# Editing a minibinder against GrdX

This site on the GrdX protein from Clostridiaceae poses a problem of mixed chemistry. A loop carries methionine, valine and leucine beside a histidine, a serine and a lysine, while nearby helices add both aromatic and charged side chains. A binder has to cover the greasy surface while accommodating the polar groups scattered through it.

Target sequence: MIERLFMVTNNPMSYEKFKESYRVIYIDGKMEDVYNRVRDEIHGGHKLLTHPLMGSVKPNETPYRTICVSEEKVKGTDADSVLLMENCIMTLRKFLSISPLPQYPESTLNDFQVIDYDLINHALE

Starting binder, 73 residues: VNYFDPEDEEWFAFLREEFGAEADRAIDEIDRLLRRVGDPNAPIIVRIAIFARGFFQLETSFAERRLGRRRRR

Here is the predicted structure of the unmutated complex.
């Protein structure tokens, strides 16, 4: 049995495609905003099911992130998820302090959407 | 030609710590594919596609451990 999950994403493509099969929380914001929401869910007892930094490229080169967490809550908090999420937040901030996210044309943004969706979809199959 | 800048190397250091030998294999494959393309000025989408290929296994391995996998196919 596969653990039940929901998603937090700022990727419009992930939202539109996954909402047919999963509960999806759409964040109209930056990758940092997705991370902050996921951290809140983890402190509410949900567990990380996908790695928050796993993307197609360095964290400061992609504008989109889709993260899966457990629907079921643990008692208290899942310590491994708390530690991983904090490490990922620190790492994202580190890379953004080195170089900000580039401004991309719309066609490139659409390509990033496809890759973020495809990575998560492949991991769930 | 070096297809990886110091920022890439810092990112690879994170991946190696997180995923061990799986990261090394992914990075080696990415390097080989970038060299086969042979154009350090290739559009960003080419680089993205090559990185995505290298990283599919890493994300799959992480997710399988966390999802409680029972059926591998």
């Amino acid at each position: 049995m596969i653990e039940r999950l929901f998603m937090v994403t700022n990727n419009p493509m992930s939202y539109e495609k996954f909402k047919e099969s999963y509960r999806v929380i759409y964040i109209d914001g930056k990758m940092e905003d997705v991370y902050n929401r996921v951290r809140d869910e983890i402190h509410g007892g949900h567990k990380l099911l996908t790695h928050p930094l796993m993307g197609s490229v360095k964290p400061n080169e992609t504008p989109y992130r889709t993260i899966c967490v457990s629907e079921e809550k643990v008692k208290g908090t899942d310590a491994d998820s708390v530690l991983l999420m904090e490490n990922c937040i620190m790492t994202l901030r580190k890379f953004l302090s080195i170089s900000p996210l580039p401004q991309y044309p719309e066609s490139t943004l659409n390509d990033f959407q496809v890759i973020d969706y495809d990575l998560i979809n492949h991991a769930l199959e | 030609v070096n297809y990886f800048d110091p920022e890439d190397e810092e990112w690879f250091a994170f991946l190696r710590e997180e995923f061990g030998a799986e990261a090394d294999r992914a990075i080696d494959e990415i390097d080989r594919l970038l060299r086969r393309v042979g154009d350090p000025n290739a559009p960003i989408i080419v680089r993205i596609a090559i990185f995505a290929r290298g990283f599919f296994q890493l994300e799959t391995s992480f997710a399988e451990r966390r999802l409680g996998r029972r059926r591998r196919r």

All structures and outcomes here are computed predictions, with no experimental check.

## Round 1: A52S

Binder A52, in helix 3, grazes target S56 and I115. All told, the A52S variant is predicted to bind much like the starting design, which remains the current lead. The serine hydrogen-bonds to target S56, perhaps only repaying the cost of taking its hydroxyl out of water.

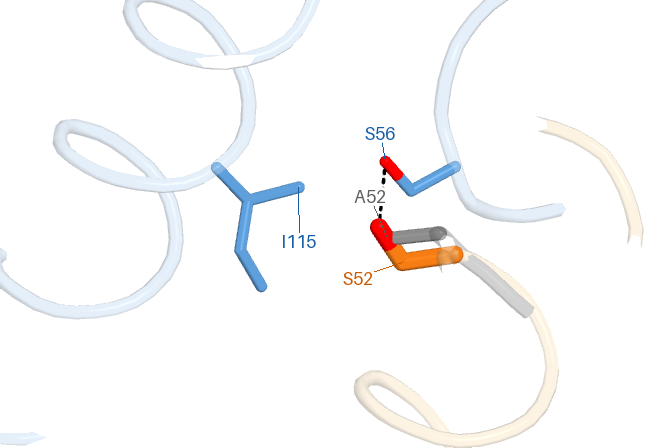
A52S near target S56 and I115, with the old side chain gray, the new one orange and target residues blue. In every panel, a dashed line is a polar contact in that particular model; the description keeps to bonds found in a majority of the models.

## Round 2: F51I

Binder F51, in helix 3, rests against target S56 and V57. In the F51I variant, predicted binding is weaker than in the current lead, so phenylalanine stays. The variant yields no reliable bound structure, leaving no contacts to interpret.

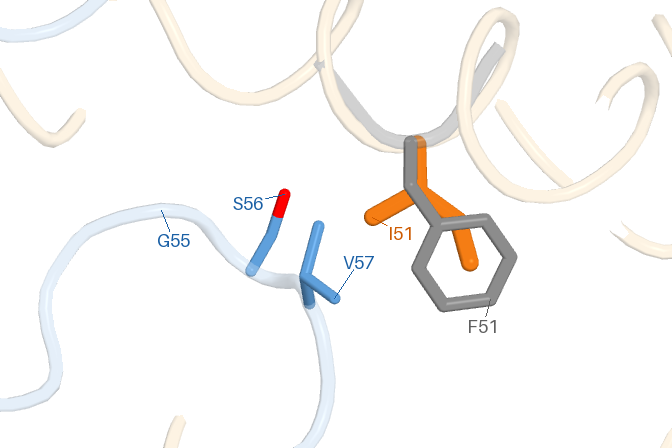
F51I near target G55, S56 and V57.

## Round 3: I45K

Binder I45, in helix 3, lies against target D111. With I45K, predicted affinity stays about where it was, and the edit is dropped. The lysine adds a salt bridge to D111, which competition from water may make worth little.

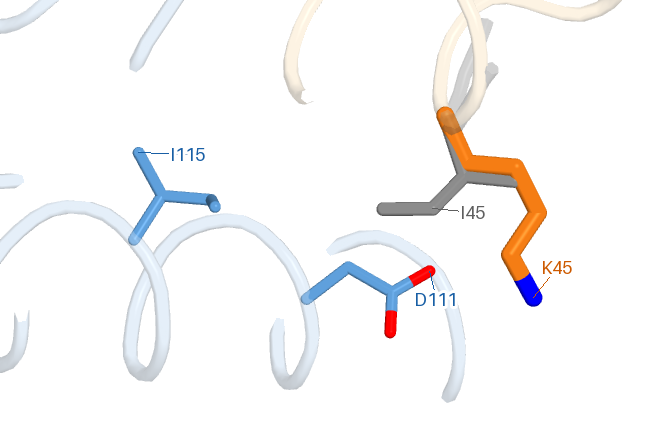
I45K near target D111 and I115.

## Round 4: G68M

Binder G68, in the loop after helix 3, has no lasting target contact. Taken alone, the G68M variant is expected to bind about as tightly as the current lead, so glycine stays. The methionine only brushes target M1, E3 and K47, probably burying little surface.

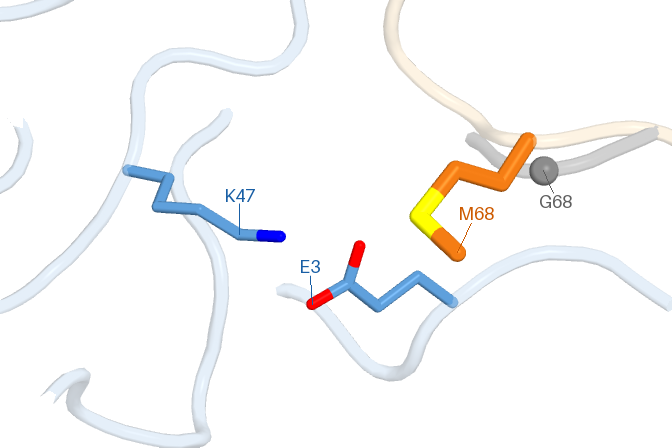
G68M near target E3 and K47.

## Round 5: E7D

Binder E7, in helix 1, touches target K58, F95 and I98, forms a salt bridge with K58, hydrogen-bonds to N60 and sits near like-charged E61. As modelled, E7D leaves the binder about as sticky toward the target, and is dropped. The shorter aspartate keeps only the packing against K58, suggesting that the other interactions add little overall.

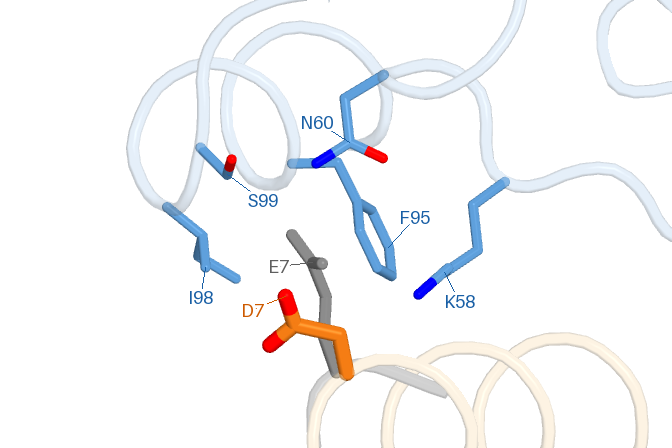
E7D near target K58, N60, F95, I98 and S99.

## Round 6: I44M

Binder I44, in helix 3, just reaches target T108. All told, the I44M variant is predicted to bind about as well as the current lead, so isoleucine stays. The methionine meets target Y104, but restraining its flexible chain may offset that contact.

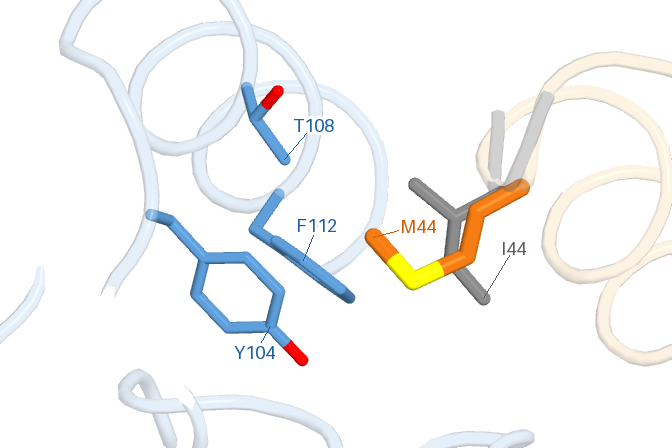
I44M near target Y104, T108 and F112.

## Round 7: F56R

Binder F56, in helix 3, leans on target L119 and H122. In the F56R variant, predicted binding is stronger, and this becomes the current lead. The arginine keeps the H122 contact and forms a salt bridge with target D118. A long, positive side chain probably suits this acidic neighborhood better than a phenyl ring.

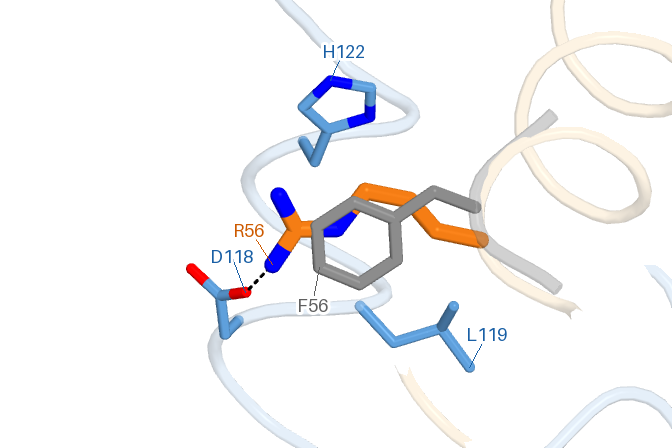
F56R near target D118, L119 and H122.

## Round 8: A63F

Binder A63, in helix 3, lightly contacts target L49, T50 and A123. With A63F, computed affinity holds roughly level, so alanine stays. The ring settles against target L5, L49, A123 and L124, and the contacts do not explain why this extra packing brings no clear gain.

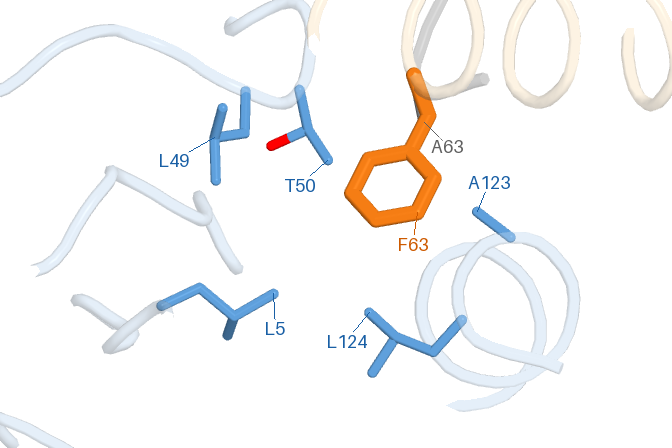
A63F near target L5, L49, T50, A123 and L124.

## Round 9: E7Q

Binder E7 still pairs with target K58, hydrogen-bonds to N60 and touches F95 and I98. Taken alone, E7Q is expected to leave binding about as tight as in the current lead, and is dropped. The glutamine touches target K58 and I98. Losing the attraction to K58 may be balanced by losing the repulsion from target E61.

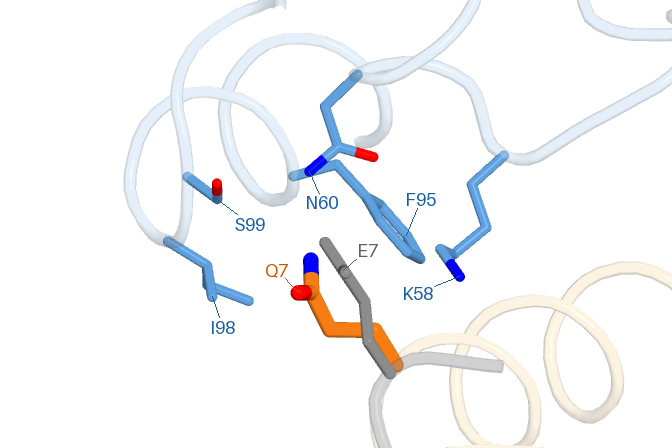
E7Q near target K58, N60, F95, I98 and S99.

## Round 10: E59Q

Binder E59, in helix 3, lies against target M54 and L119 and hydrogen-bonds to the backbone of target H51. In the prediction, E59Q renders the binder far stickier, and the variant becomes the current lead.

The glutamine keeps that hydrogen bond and nestles against target T50, H51 and M54. A neutral amide is probably cheaper to bury here than a carboxylate, and it can donate hydrogen bonds as well as accept them. Elsewhere, binder A52 now packs against target I115, while binder R56 loses its salt bridge.

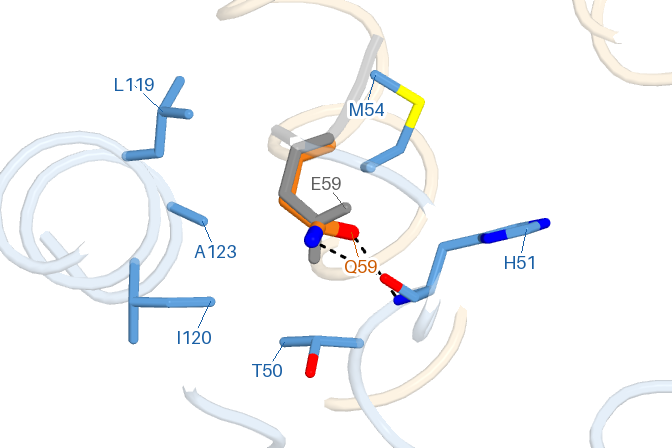
E59Q near target T50, H51, M54, L119, I120 and A123.

## Round 11: F51I

In the current lead, binder F51 still covers target S56 and V57. All told, the F51I variant is predicted to bind far more weakly, and is dropped. Isoleucine touches the same residues, so its contacts alone do not explain the loss. A flat ring may fit this loop in a way that a branched chain cannot.

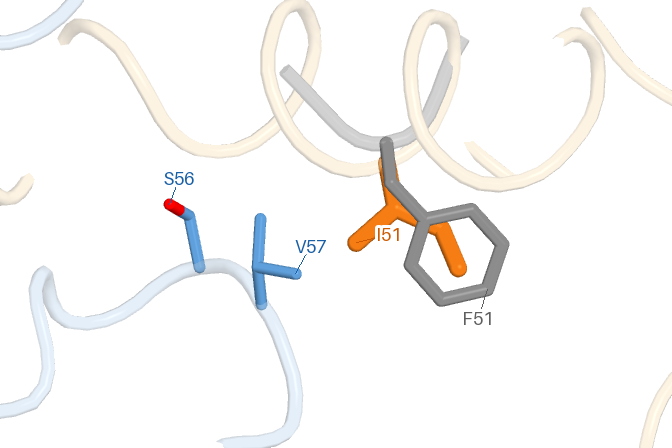
F51I near target S56 and V57.

## Round 12: I48L

Binder I48, in helix 3, presses on target F112 and I115. In the I48L variant, modelled binding is about as strong as in the current lead, so isoleucine stays. Leucine touches target V57 and F112, and its backbone hydrogen-bonds to target S56. With the I115 contact gone, this looks like an even trade.

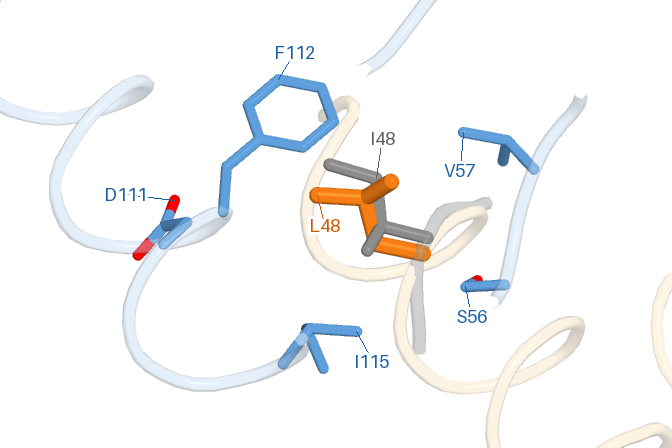
I48L near target S56, V57, D111, F112 and I115.

## Round 13: R72N

Binder R72, in the C-terminal tail, makes no persistent target contact. With R72N, predicted affinity is essentially unchanged, and the edit is dropped. Asparagine finds no steady partner either, probably because this position stays in solvent.

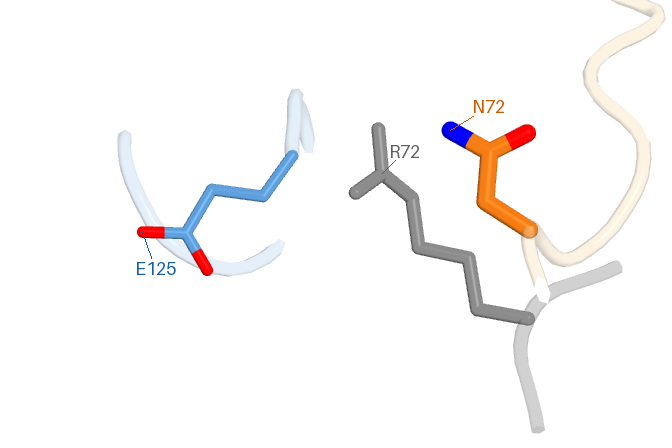
R72N, shown with target E125.

## Round 14: A52T

Binder A52 sits against target I115 in the current lead. Taken alone, A52T is expected to make binding less tight, so alanine stays. Threonine hydrogen-bonds to target S56, as serine did, but the I115 packing is lost. Its extra methyl may crowd a space that tolerated serine in the starting design.

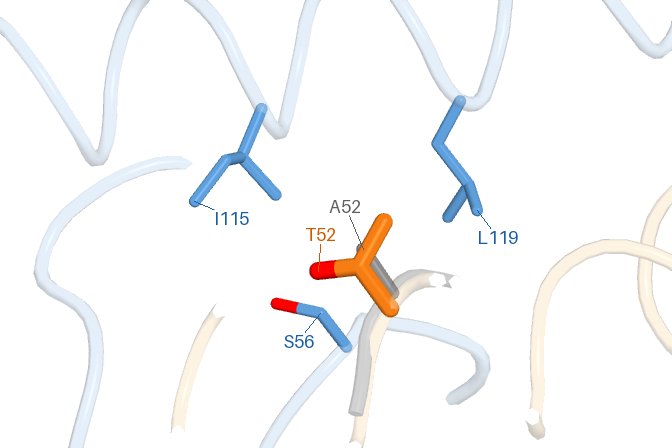
A52T near target S56, I115 and L119.

## Round 15: R72V

Binder R72 still has no regular partner on the target. As computed, R72V makes the binder neither noticeably more nor less sticky, and is dropped. Valine also forms no stable contact, consistent with a position outside the interface.

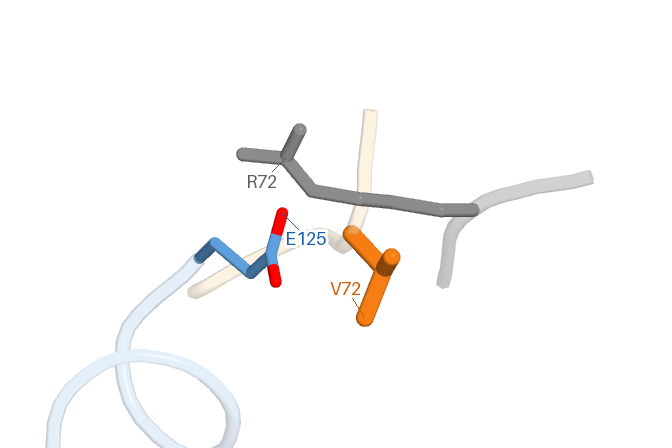
R72V, shown with target E125.

## Round 16: R56T

Binder R56, now without its salt bridge, rests on target H122. All told, the R56T variant is predicted to bind more weakly, so arginine stays. Threonine also touches H122, so the difference may lie in arginine's reach or its longer-range attraction to target D118.

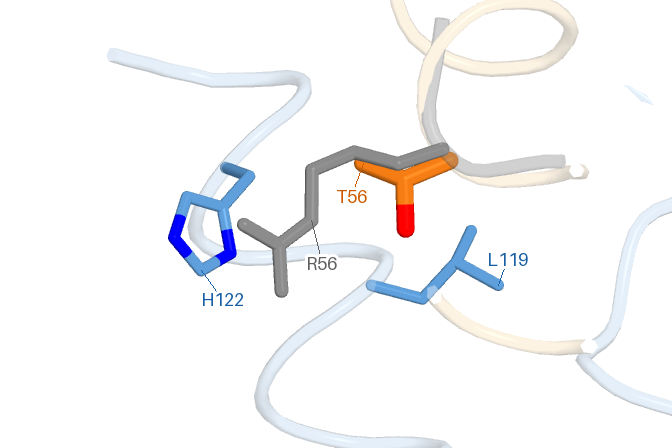
R56T near target L119 and H122.

## Round 17: E7D

Binder E7 now touches target K58 and I98 and hydrogen-bonds to target N60 and S99. In the E7D variant, predicted binding roughly matches the current lead, so glutamate stays. Aspartate again contacts only K58, suggesting that those hydrogen bonds are dispensable.

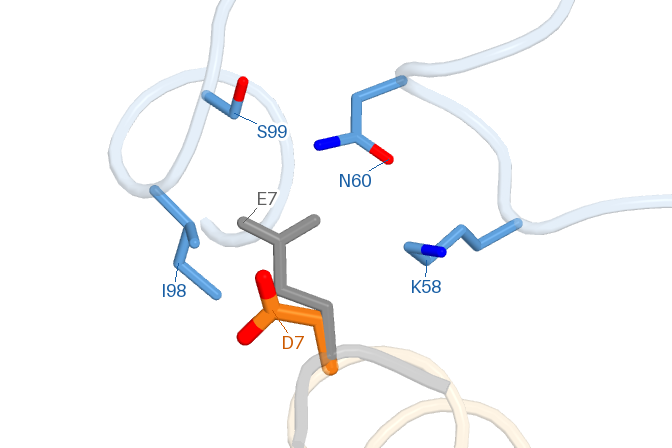
E7D near target K58, N60, I98 and S99.

## Round 18: I48A

Binder I48 still contacts target F112 and I115. With I48A, predicted affinity rises sharply, and the variant becomes the current lead.

Alanine touches target V57 and F112, and its backbone hydrogen-bonds to target S56. Leucine made the same contacts without benefit, so the likelier cause is that less bulk lets the neighbors seat better. In keeping with this, binder W11 gains a hydrogen bond to the backbone of target S56, and binder I44 and I45 reach target F112.

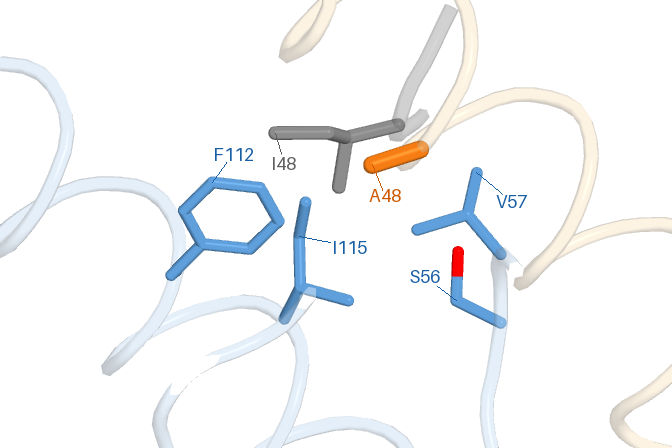
I48A near target S56, V57, F112 and I115.

## Round 19: F19Q

Binder F19, in helix 1, lies against target H51 and M54. Taken alone, F19Q is expected to loosen binding relative to the current lead, and is dropped. Glutamine keeps only M54, while binder W11 loses target L53 and its bond to S56, and binder F14 loses target H51. The ring may help hold this aromatic face of helix 1 in place.

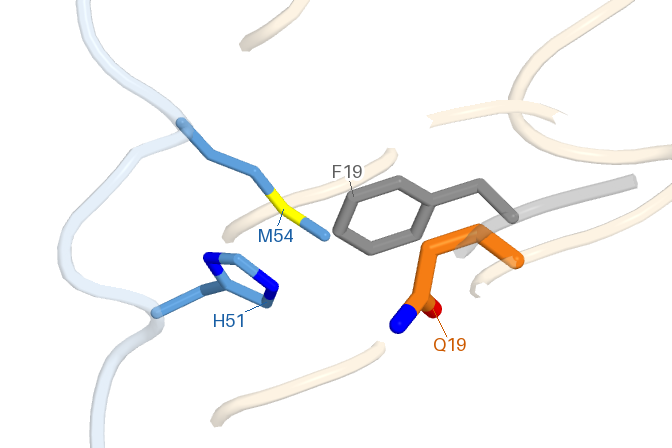
F19Q near target H51 and M54.

## The best-ranked design

The best design carries F56R, E59Q and I48A, and is predicted to bind far more strongly than the start, with a confidently modelled interface.

Final sequence: VNYFDPEDEEWFAFLREEFGAEADRAIDEIDRLLRRVGDPNAPIIVRAAIFARGFRQLQTSFAERRLGRRRRR

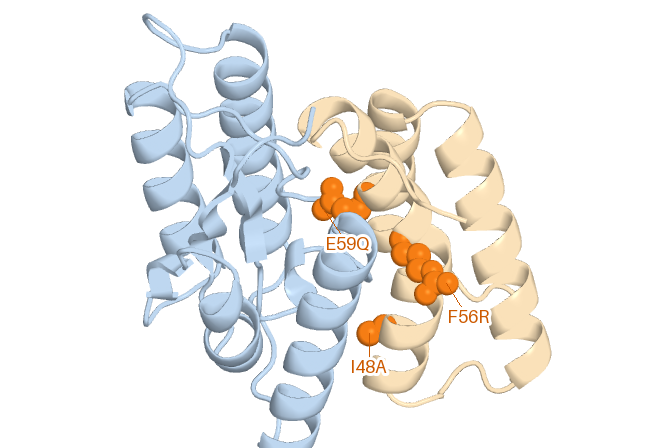
The final complex, with the target pale blue, the binder pale orange and the side chains that differ from the start as orange spheres.

## What this target wants from a binder

The predictions favor a close fit around the target loop from T50 to P59. On binder helix 3, that means an aromatic ring at 51, a small alanine at 48 and a neutral amide at 59. Alanine suffices at 52, and arginine outranks both phenylalanine and threonine at 56.

On binder helix 1, they favor phenylalanine over glutamine at 19. Binder W11, F14, F55 and F62 supply further modelled packing, and binder D5, D8 and E10 pair with target lysines, although no edit tests these positions.

The predictions argue against replacing the rings at binder 19 and 51 as tried here, and against bulk at 48, threonine at 52 or a negative charge at 59. The edits at 7, 44, 45, 63, 68 and 72 change little, even when they add contacts. Matching size and charge at the center of this site appears to matter more than extending its edges.